# A nanobody against a YdgH/BhsA/McbA-like domain, swap by swap

Target, the YdgH/BhsA/McbA-like domain containing protein from Serratia marcescens: MKFKVILITLGLFSASAFSAQEITRSEIHQYNKTGNVSISSFRGSFDGALNELRNKVSNKGGEYYRVSSLATSGDSSHWSGTAVIYEKK

Starting binder, a nanobody, with residues counted in order along the chain shown: QVQLVESGGGLVQAGGSLRLSCAASGRTDIITIMGWFRQAPGKEREFVAVVFLSNDNTDYAHSVKGRFTISRDNAKNTVYLQMNSLKPEDTAVYYCAVNVRTLGPGSAFYWGQGTQVTVSS

Backbone model:
Amino acid sequence: MKFKVILITLGLFSASAFSAQEITRSEIHQYNKTGNVSISSFRGSFDGALNELRNKVSNKGGEYYRVSSLATSGDSSHWSGTAVIYEKK
Amino acid sequence: QVQLVESGGGLVQAGGSLRLSCAASGRTDIITIMGWFRQAPGKEREFVAVVFLSNDNTDYAHSVKGRFTISRDNAKNTVYLQMNSLKPEDTAVYYCAVNVRTLGPGSAFYWGQGTQVTVSS
Repeated sequence: MKFKVILITLGLFSASAFSAQEITRSEIHQYNKTGNVSISSFRGSFDGALNELRNKVSNKGGEYYRVSSLATSGDSSHWSGTAVIYEKK
Repeated sequence: QVQLVESGGGLVQAGGSLRLSCAASGRTDIITIMGWFRQAPGKEREFVAVVFLSNDNTDYAHSVKGRFTISRDNAKNTVYLQMNSLKPEDTAVYYCAVNVRTLGPGSAFYWGQGTQVTVSS
């Protein structure tokens, strides 16, 4: 009983308490790569797709990221791309 | 805040070449992505090319791949679009765009005023 309540409480640590930060080229040396995320055929604008990559980083618990690719099939309405997740050294 | 100034547009014959430039000024230390979009009459604005400043990766719309090259000059905070083998279908207003990092939720995406490219057949 207590374990299930504790686990439910821990599961309420939402991405809304975390806001992943994009890092710049000059900052990359301060970080280690820890993973990546991707989107595939995401429907939206270019900046909407950037936000979706950020959201995926945050949902994985990543604090720092950079977008490494973002491309469309040619209609500018469906996007595929990747972001790299980092942690401070 | 970031200011963007595009240049290099004009009229060119089909098969010709143009080079667009976009100079960024202001808070250029926080720019993470630079790119080009275009809008033809009666059409929606579409992606053309992008460079990711963190790794110099580039991506292109399928319709321009192999003909257009995006590049940049780090010292001048300037991005270029070299457009070769131009077609009448490339006629559009070309917009420079940048993404800047924020320290909180959301993104900040800035557009230039645009430069006209007209390709005559």

Every structure and every binding outcome below is inferred by computation; none has been measured.

## Round 1: I to L at position 30, N to Y at position 99

The starting nanobody is the first reference. Its I30, in CDR1, only grazes the target's T24. Its N99, in CDR3, hydrogen-bonds to the target's E22 and rests against L50. One swap reshapes a greasy side chain; the other puts a large aromatic ring in place of a small amide.

Note: the pair is expected to weaken the complex with the target, so the reference stays. The model gives no trustworthy pose for the variant, so its new contacts can't be read. A bulky ring may fit poorly where N99 sat, but the two swaps are not separated.

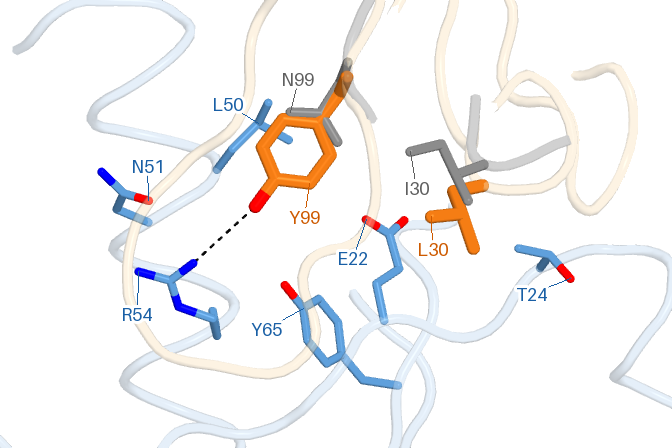
The binder's I30L and N99Y swaps, old side chains gray and new ones orange, with target residues E22, T24, L50, N51, R54 and Y65 in blue. The close-ups each come from a single predicted structure, whose polar contacts are dashed; the text counts only contacts that most of the models share.

## Round 2: D to T at position 29, F to Y at position 109

D29, in CDR1, makes only a slight touch on the target's T24. F109, in CDR3, lies against F46, D47 and L50 of the target. Y keeps the ring of F and adds a hydroxyl, while T at position 29 removes a negative charge.

The predicted binding call for this pair against the target is a loss, and the reference is kept. Again the variant has no reliable pose. The added hydroxyl may sit less well among F46 and L50, though the change at position 29 could be responsible instead.

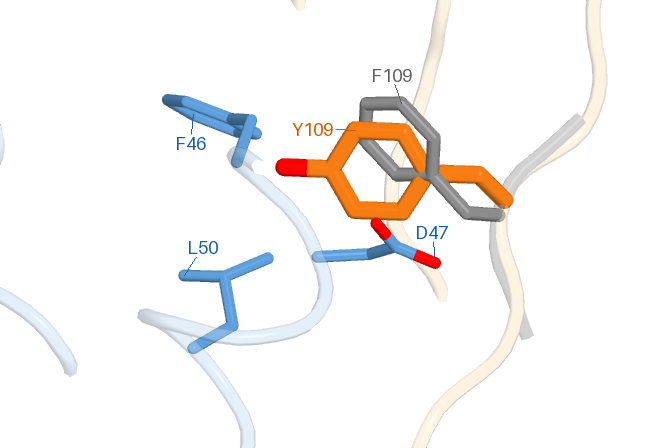
The binder's F109Y swap, laid onto the earlier design's pose, with target residues F46, D47 and L50.

## Round 3: F to I at position 52, T to D at position 102

F52, in CDR2, covers a run of the target's strand: V67, S68, S69 and L70. T102, in CDR3, just reaches R54. The first swap trades an aromatic ring for a smaller aliphatic chain, and the second brings in a negative charge.

Provided both swaps are present, the binder's hold on the target is predicted to loosen. The reference is unchanged, and the variant's contacts can't be modelled with confidence. The likeliest reason is size: I offers less surface than F to cover that strand. The part played by D102 remains unknown.

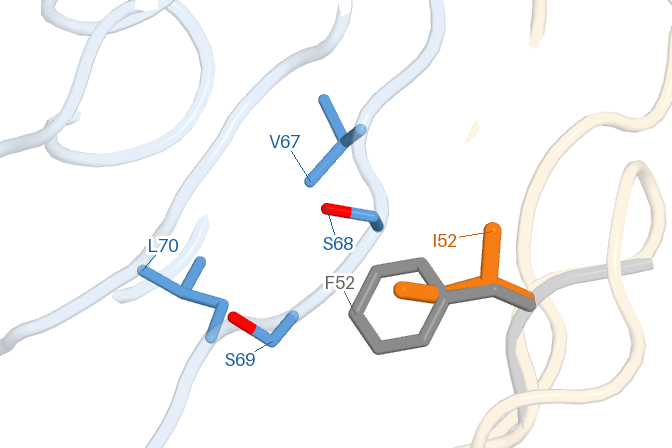
The binder's F52I swap, laid onto the earlier design's pose, with target residues V67, S68, S69 and L70.

## Round 4: I to F at position 30, D to A at position 59, N to R at position 99

Positions 30 and 99 return with different side chains: an aromatic ring at 30 and a positive charge at 99. In the reference, I30 grazes T24, while N99 hydrogen-bonds to E22 and touches L50. D59, in CDR2, hydrogen-bonds to the backbone of the target's L70 and also leans on L70 and A71. A can't make that side-chain bond.

With these three swaps, the binder appears, by prediction, to bind the target far more tightly, and the triple variant becomes the reference. R99 now forms salt bridges with E22 and D47 and still rests on L50. A59 keeps its contact with L70, and F30 still only grazes T24. Elsewhere, I33 reaches F46, while G104 and G106 lose their backbone hydrogen bonds to R54. Opposite charges meeting at position 99 are a plausible cause, but the three swaps arrive together and can't be ranked.

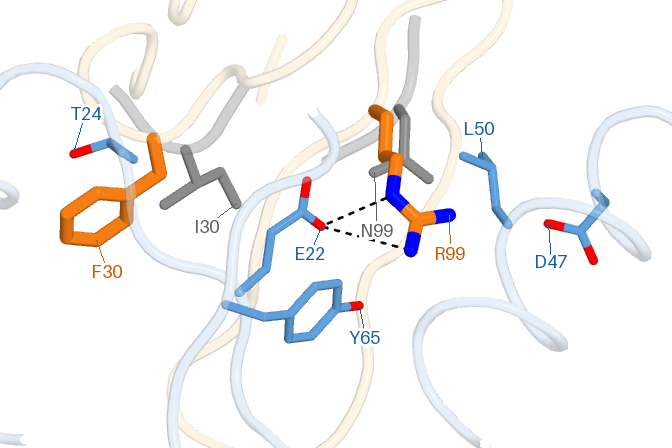
The binder's N99R and I30F swaps, with target residues E22, T24, D47, L50 and Y65.

## Round 5: S to T at position 54, F to Y at position 109

S54, in CDR2, hydrogen-bonds to R66 of the target, and its backbone bonds to R25. F109 now touches only F46. T adds a methyl group to S, and Y109 is tried again, this time beside R99.

Note: this pair is expected to strengthen the complex with the target, and it is carried forward into the reference. T54 packs against T24 and R66, with its former hydrogen bonds gone. Y109 hydrogen-bonds to D47 and lies against it. The polar hydroxyl probably suits D47 better than a plain ring does. Y109 fared badly in round 2, so its value may depend on its surroundings or its partner swap.

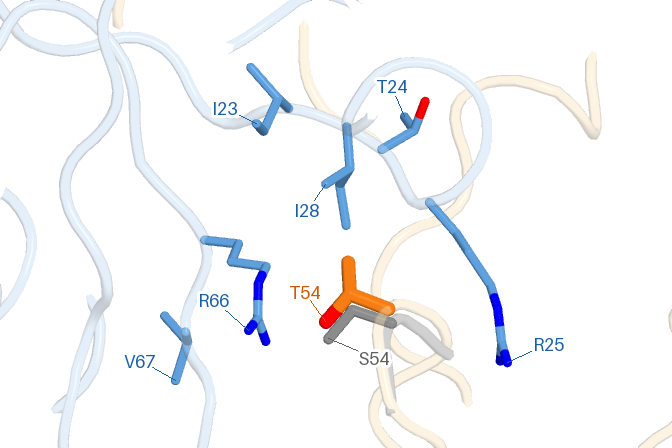
The binder's S54T swap, with target residues I23, T24, R25, I28, R66 and V67.

## Round 6: R to L at position 99, Y to P at position 109

Both swaps fall in CDR3. R99 holds salt bridges to E22 and D47 of the target and touches L50. Y109 hydrogen-bonds to D47. L is greasy and uncharged, and P has neither ring hydroxyl nor aromatic surface.

The predicted binding call for the pair is a large loss, so the reference stands. No dependable pose emerges. L99 can't pair with the acidic residues, which probably hurts, but P109 also removes a polar contact, and the shares can't be divided.

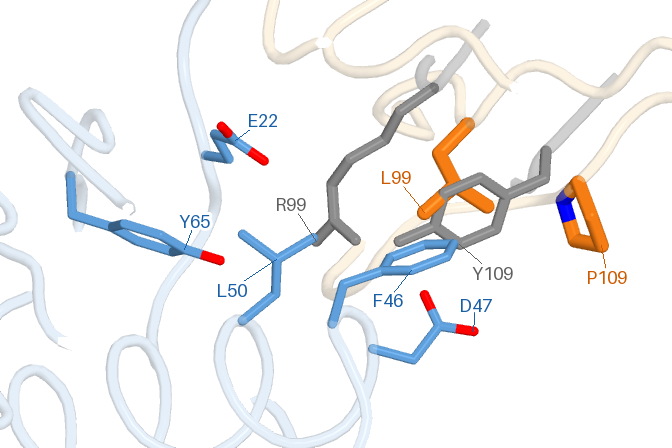
The binder's R99L and Y109P swaps, with target residues E22, F46, D47, L50 and Y65.

## Round 7: A to P at position 59

This is a single swap, so its effect can be read directly. A59, in CDR2, rests on the target's L70. P is slightly larger and much more rigid.

Provided P59 is present, the binder's hold on the target is predicted to loosen, and A59 stays in the reference. P59 still touches L70. Around it, F52 gains L50, T54 gains R25, and N57 trades its hydrogen bond to the backbone of S68 for one to the backbone of L70. The contact list doesn't show a clear deficit; the stiffness of proline may disturb CDR2.

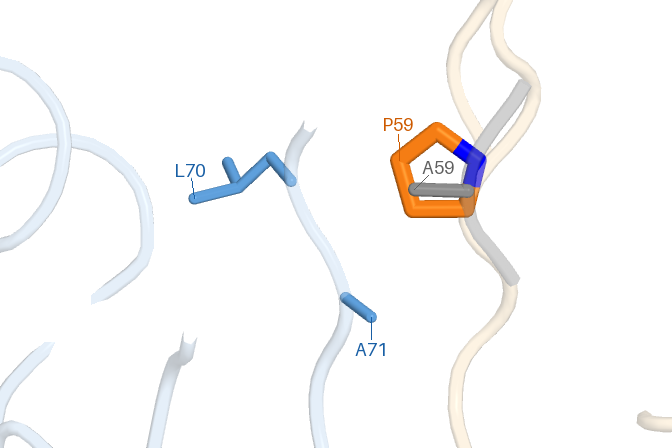
The binder's A59P swap, with target residues L70 and A71.

## Round 8: S to G at position 107

S107, in CDR3, has only a glancing contact with the target's E22. G removes the side chain altogether.

With G107, the binder appears, by prediction, to bind the target more tightly, and the swap joins the reference. G107 makes no lasting contact with the target, so the contacts don't explain the gain. Glycine's extra flexibility may let the loop settle better.

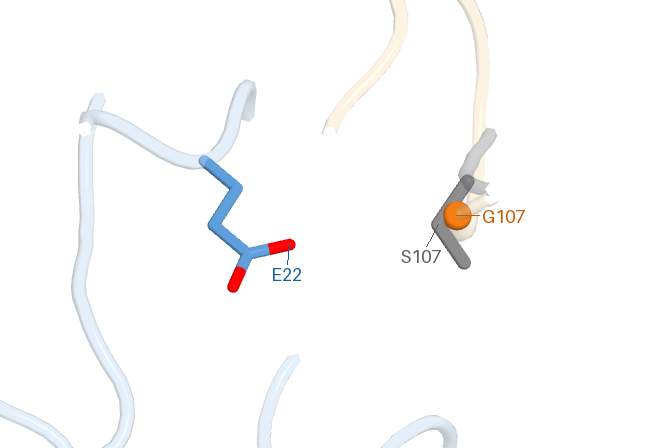
The binder's S107G swap, with target residue E22.

## Round 9: T to S at position 54, G to R at position 104, A to L at position 108

T54 packs on T24, R25 and R66 of the target. G104 and A108, both in CDR3, have no lasting contact with it. The swaps remove a methyl group at 54 and add bulk at the other two positions, with a positive charge at 104.

Note: the trio is expected to weaken the complex with the target, and the reference is kept. S54 is left with light touches on R25, R66 and V67, while R104 and L108 still find no steady partner. The lost methyl packing may matter, but three swaps share the result.

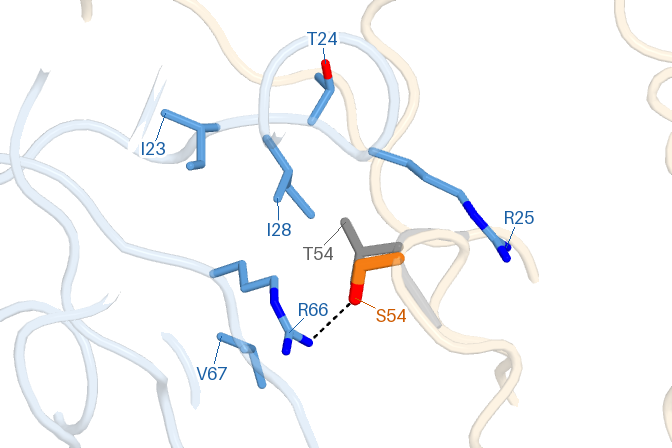
The binder's T54S swap, with target residues I23, T24, R25, I28, R66 and V67.

## Round 10: T to S at position 54, Y to D at position 109

The T54 swap returns with a new partner. T54 packs on T24, R25 and R66; Y109 hydrogen-bonds to the target's D47 and lies against it. D is smaller than Y and negatively charged.

The predicted binding call for the pair is a large loss, and the reference doesn't move. The variant's pose is too uncertain to interpret. D109 would bring a second negative charge towards D47, a likely source of repulsion, though S54 is also present.

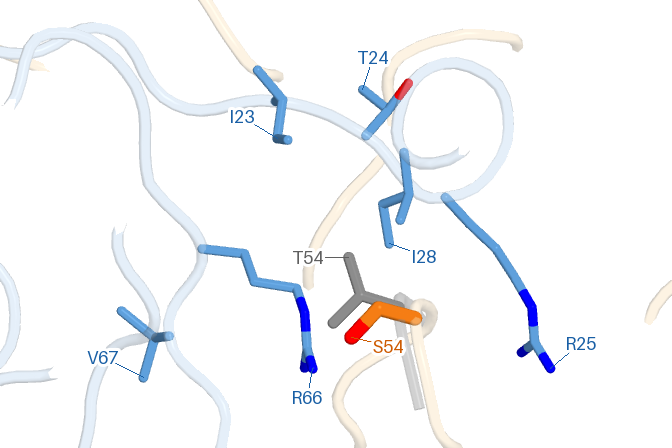
The binder's T54S swap, laid onto the earlier design's pose, with target residues I23, T24, R25, I28, R66 and V67.

## Round 11: T to S at position 54, N to H at position 57

Both positions are in CDR2. T54 has the same packing as before, and N57 hydrogen-bonds through its side chain to the backbone of the target's S68. H is larger than N and carries a ring.

Provided both swaps are present, the binder's hold on the target is predicted to loosen greatly. The reference remains, and no pose is firm enough to show new contacts. The larger H may not fit where N57 meets the strand, but S54 clouds the comparison.

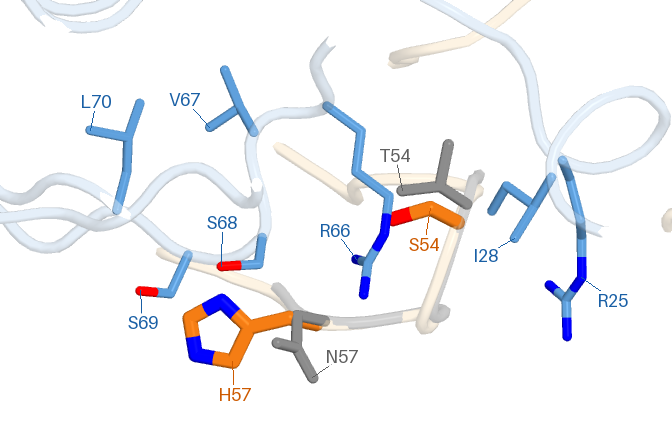
The binder's T54S and N57H swaps, laid onto the earlier design's pose, with target residues R25, I28, R66, V67, S68, S69 and L70.

## Round 12: G to R at position 104

Here the position 104 swap from round 9 stands alone. G104 has no steady contact with the target, and R brings length and positive charge.

With R104, the binder appears, by prediction, to bind the target about as tightly, so the reference is retained. R104 itself finds no lasting contact, although neighboring P105 now packs on S19. A side chain that engages nothing has little reason to shift the balance.

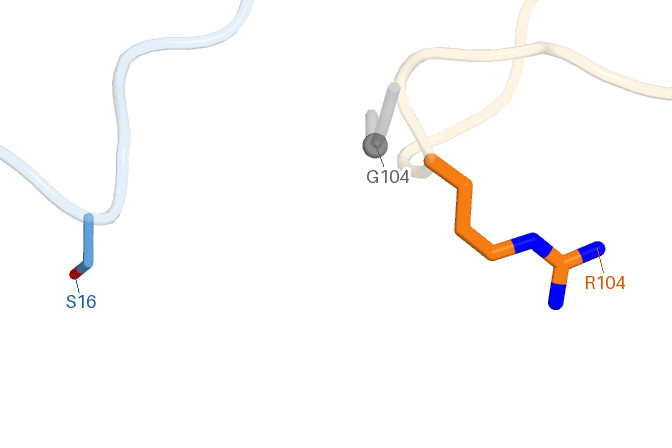
The binder's G104R swap, with target residue S16.

## Round 13: T to S at position 54, T to G at position 102

T54 packs on T24, R25 and R66, while T102, in CDR3, brushes Q21 of the target. Both swaps trim the side chain.

Note: the pair is expected to weaken the complex with the target, and the reference holds. S54 recovers a hydrogen bond to R66, and its backbone bonds to R25; G102 has no steady contact. Polar bonds at position 54 may not make up for the lost methyl packing, though G102 could contribute.

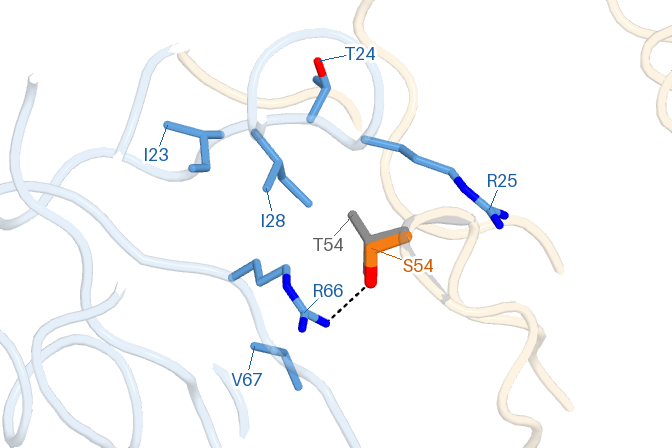
The binder's T54S swap, with target residues I23, T24, R25, I28, R66 and V67.

## Round 14: T to N at position 54

Position 54 is now changed by itself. T54 packs on T24, R25 and R66, and N replaces its methyl and hydroxyl with a longer amide.

The predicted binding call for N54 is a loss, so T54 stays. N54 packs on R66 and hydrogen-bonds to the backbone of V67, and F52 gains S69. Contact with T24 and R25 disappears, which may outweigh the new polar bond.

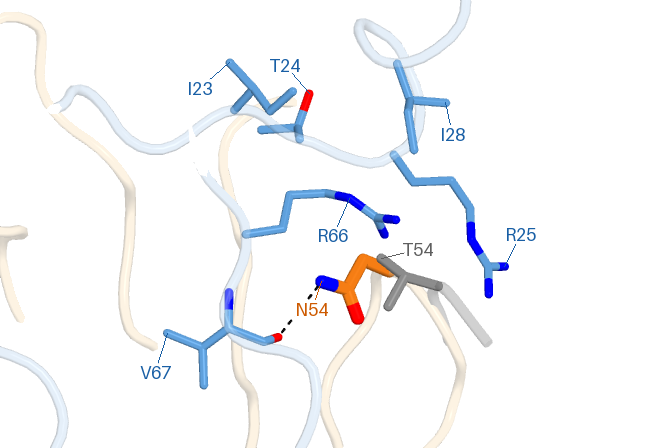
The binder's T54N swap, with target residues I23, T24, R25, I28, R66 and V67.

## Round 15: T to I at position 32, N to G at position 55, P to D at position 105

T32, in CDR1, hydrogen-bonds to the target's E22 and packs on it. N55, in CDR2, hydrogen-bonds to the backbone of S68. P105, in CDR3, lightly touches R54. The first two swaps remove polar side chains, and the third adds a negative charge.

Provided all three are present, the binder's hold on the target is predicted to loosen greatly, and the reference is kept. There is no credible pose to inspect. Neither I32 nor G55 has a side chain that can hydrogen-bond, a likely cost, but no single swap can be blamed.

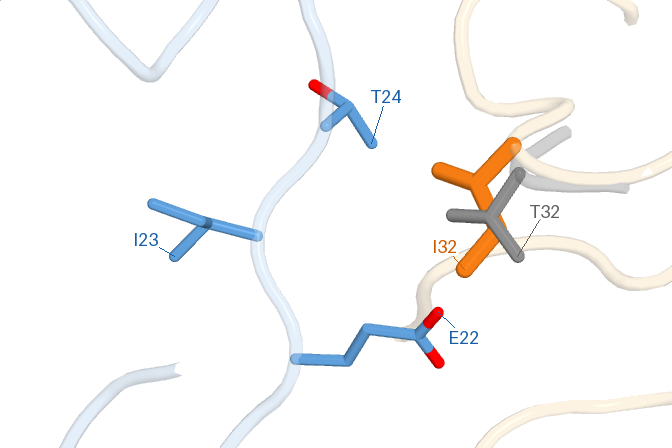
The binder's T32I swap, laid onto the earlier design's pose, with target residues E22, I23 and T24.

## Round 16: T to S at position 54, R to N at position 99

This round restores the starting residues at two positions. T54 packs on T24, R25 and R66; R99 forms a salt bridge with E22 and rests on L50.

With both swaps, the binder appears, by prediction, to bind the target far less tightly, and the reference stays. The model can't place the variant reliably. N99 has no charge to offer E22, which probably counts, although S54 changes too.

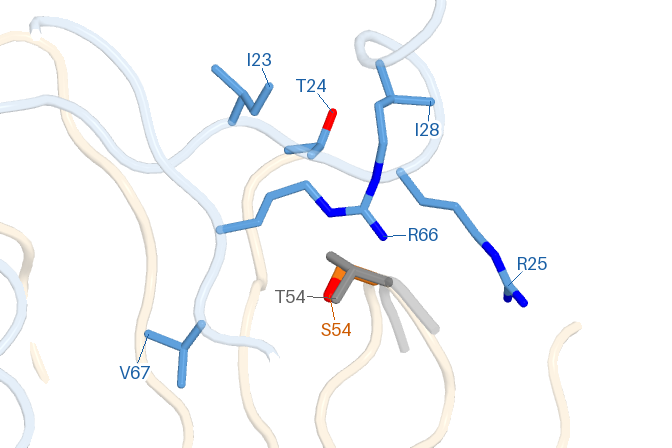
The binder's T54S swap, with target residues I23, T24, R25, I28, R66 and V67.

## Round 17: D to T at position 29, N to W at position 55, R to L at position 101

D29 grazes T24 of the target. N55 hydrogen-bonds to the backbone of S68. R101, in CDR3, forms a salt bridge with E27 and packs on E22 and T24. W is far bulkier than N, and L has no charge.

Note: the trio is expected to weaken the complex with the target greatly, so the reference is not replaced. No pose can be trusted here either. L101 can't form the salt bridge to E27, a probable cost, but the three effects remain mixed.

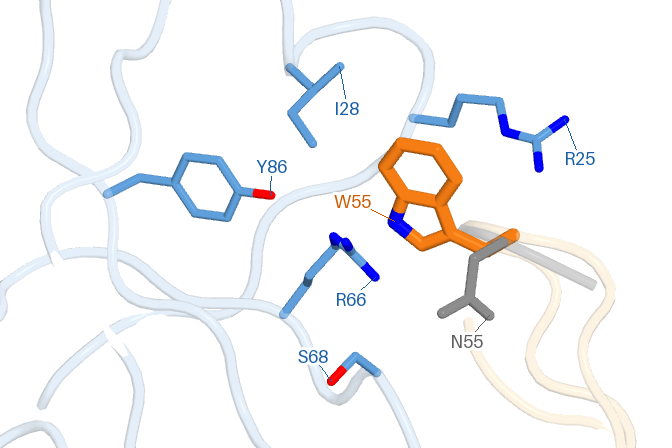
The binder's N55W swap, with target residues R25, I28, R66, S68 and Y86.

## The final design

The best design is the reference set in round 8. It differs from the start by F30, T54, A59, R99, G107 and Y109, and is predicted to bind far better than the starting nanobody.

Final binder: QVQLVESGGGLVQAGGSLRLSCAASGRTDFITIMGWFRQAPGKEREFVAVVFLTNDNTAYAHSVKGRFTISRDNAKNTVYLQMNSLKPEDTAVYYCAVRVRTLGPGGAYYWGQGTQVTVSS

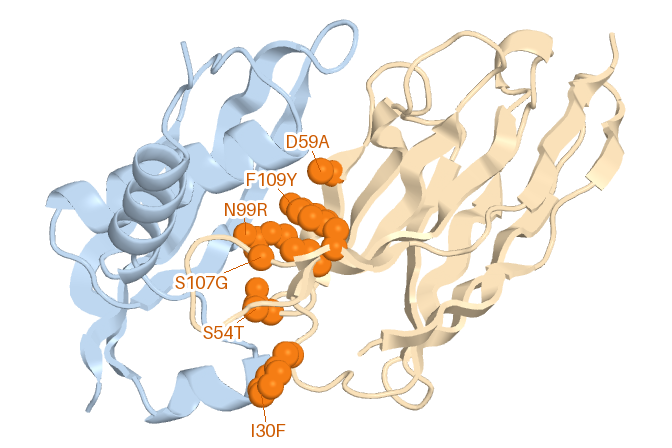
The whole final complex, target pale blue and binder pale orange, with the side chains that differ from the start shown as orange spheres.

## What this target wants from a binder

The predictions favor positive charge facing the target's acidic residues. R99 meets E22 and R101 meets E27. Every other side chain tried at 99 (Y, L, N) comes out worse, as does L at 101, but always alongside other swaps.

At 109, Y is favored beside D47 once R99 is in place; P and D accompany large predicted losses. At 54, T is the best choice tried: N loses on its own, and S loses in every pairing.

In CDR2, F52 is best kept as a broad aromatic cover for V67 and L70, while N55 and N57 should stay polar and modest in size to reach the backbone of S68. Position 59 wants small, flexible A rather than P. T32 offers E22 a polar partner. The evidence at 32, 52, 55 and 57 comes only from combined swaps.

At the edge of CDR3, G107 helps by itself and R104 changes little. F37, F47 and D56 also touch the target in the model, but no round tests them. The main things to avoid are losing charge at 99 or 101, placing an acid near D47, and stiffening CDR2 at 59.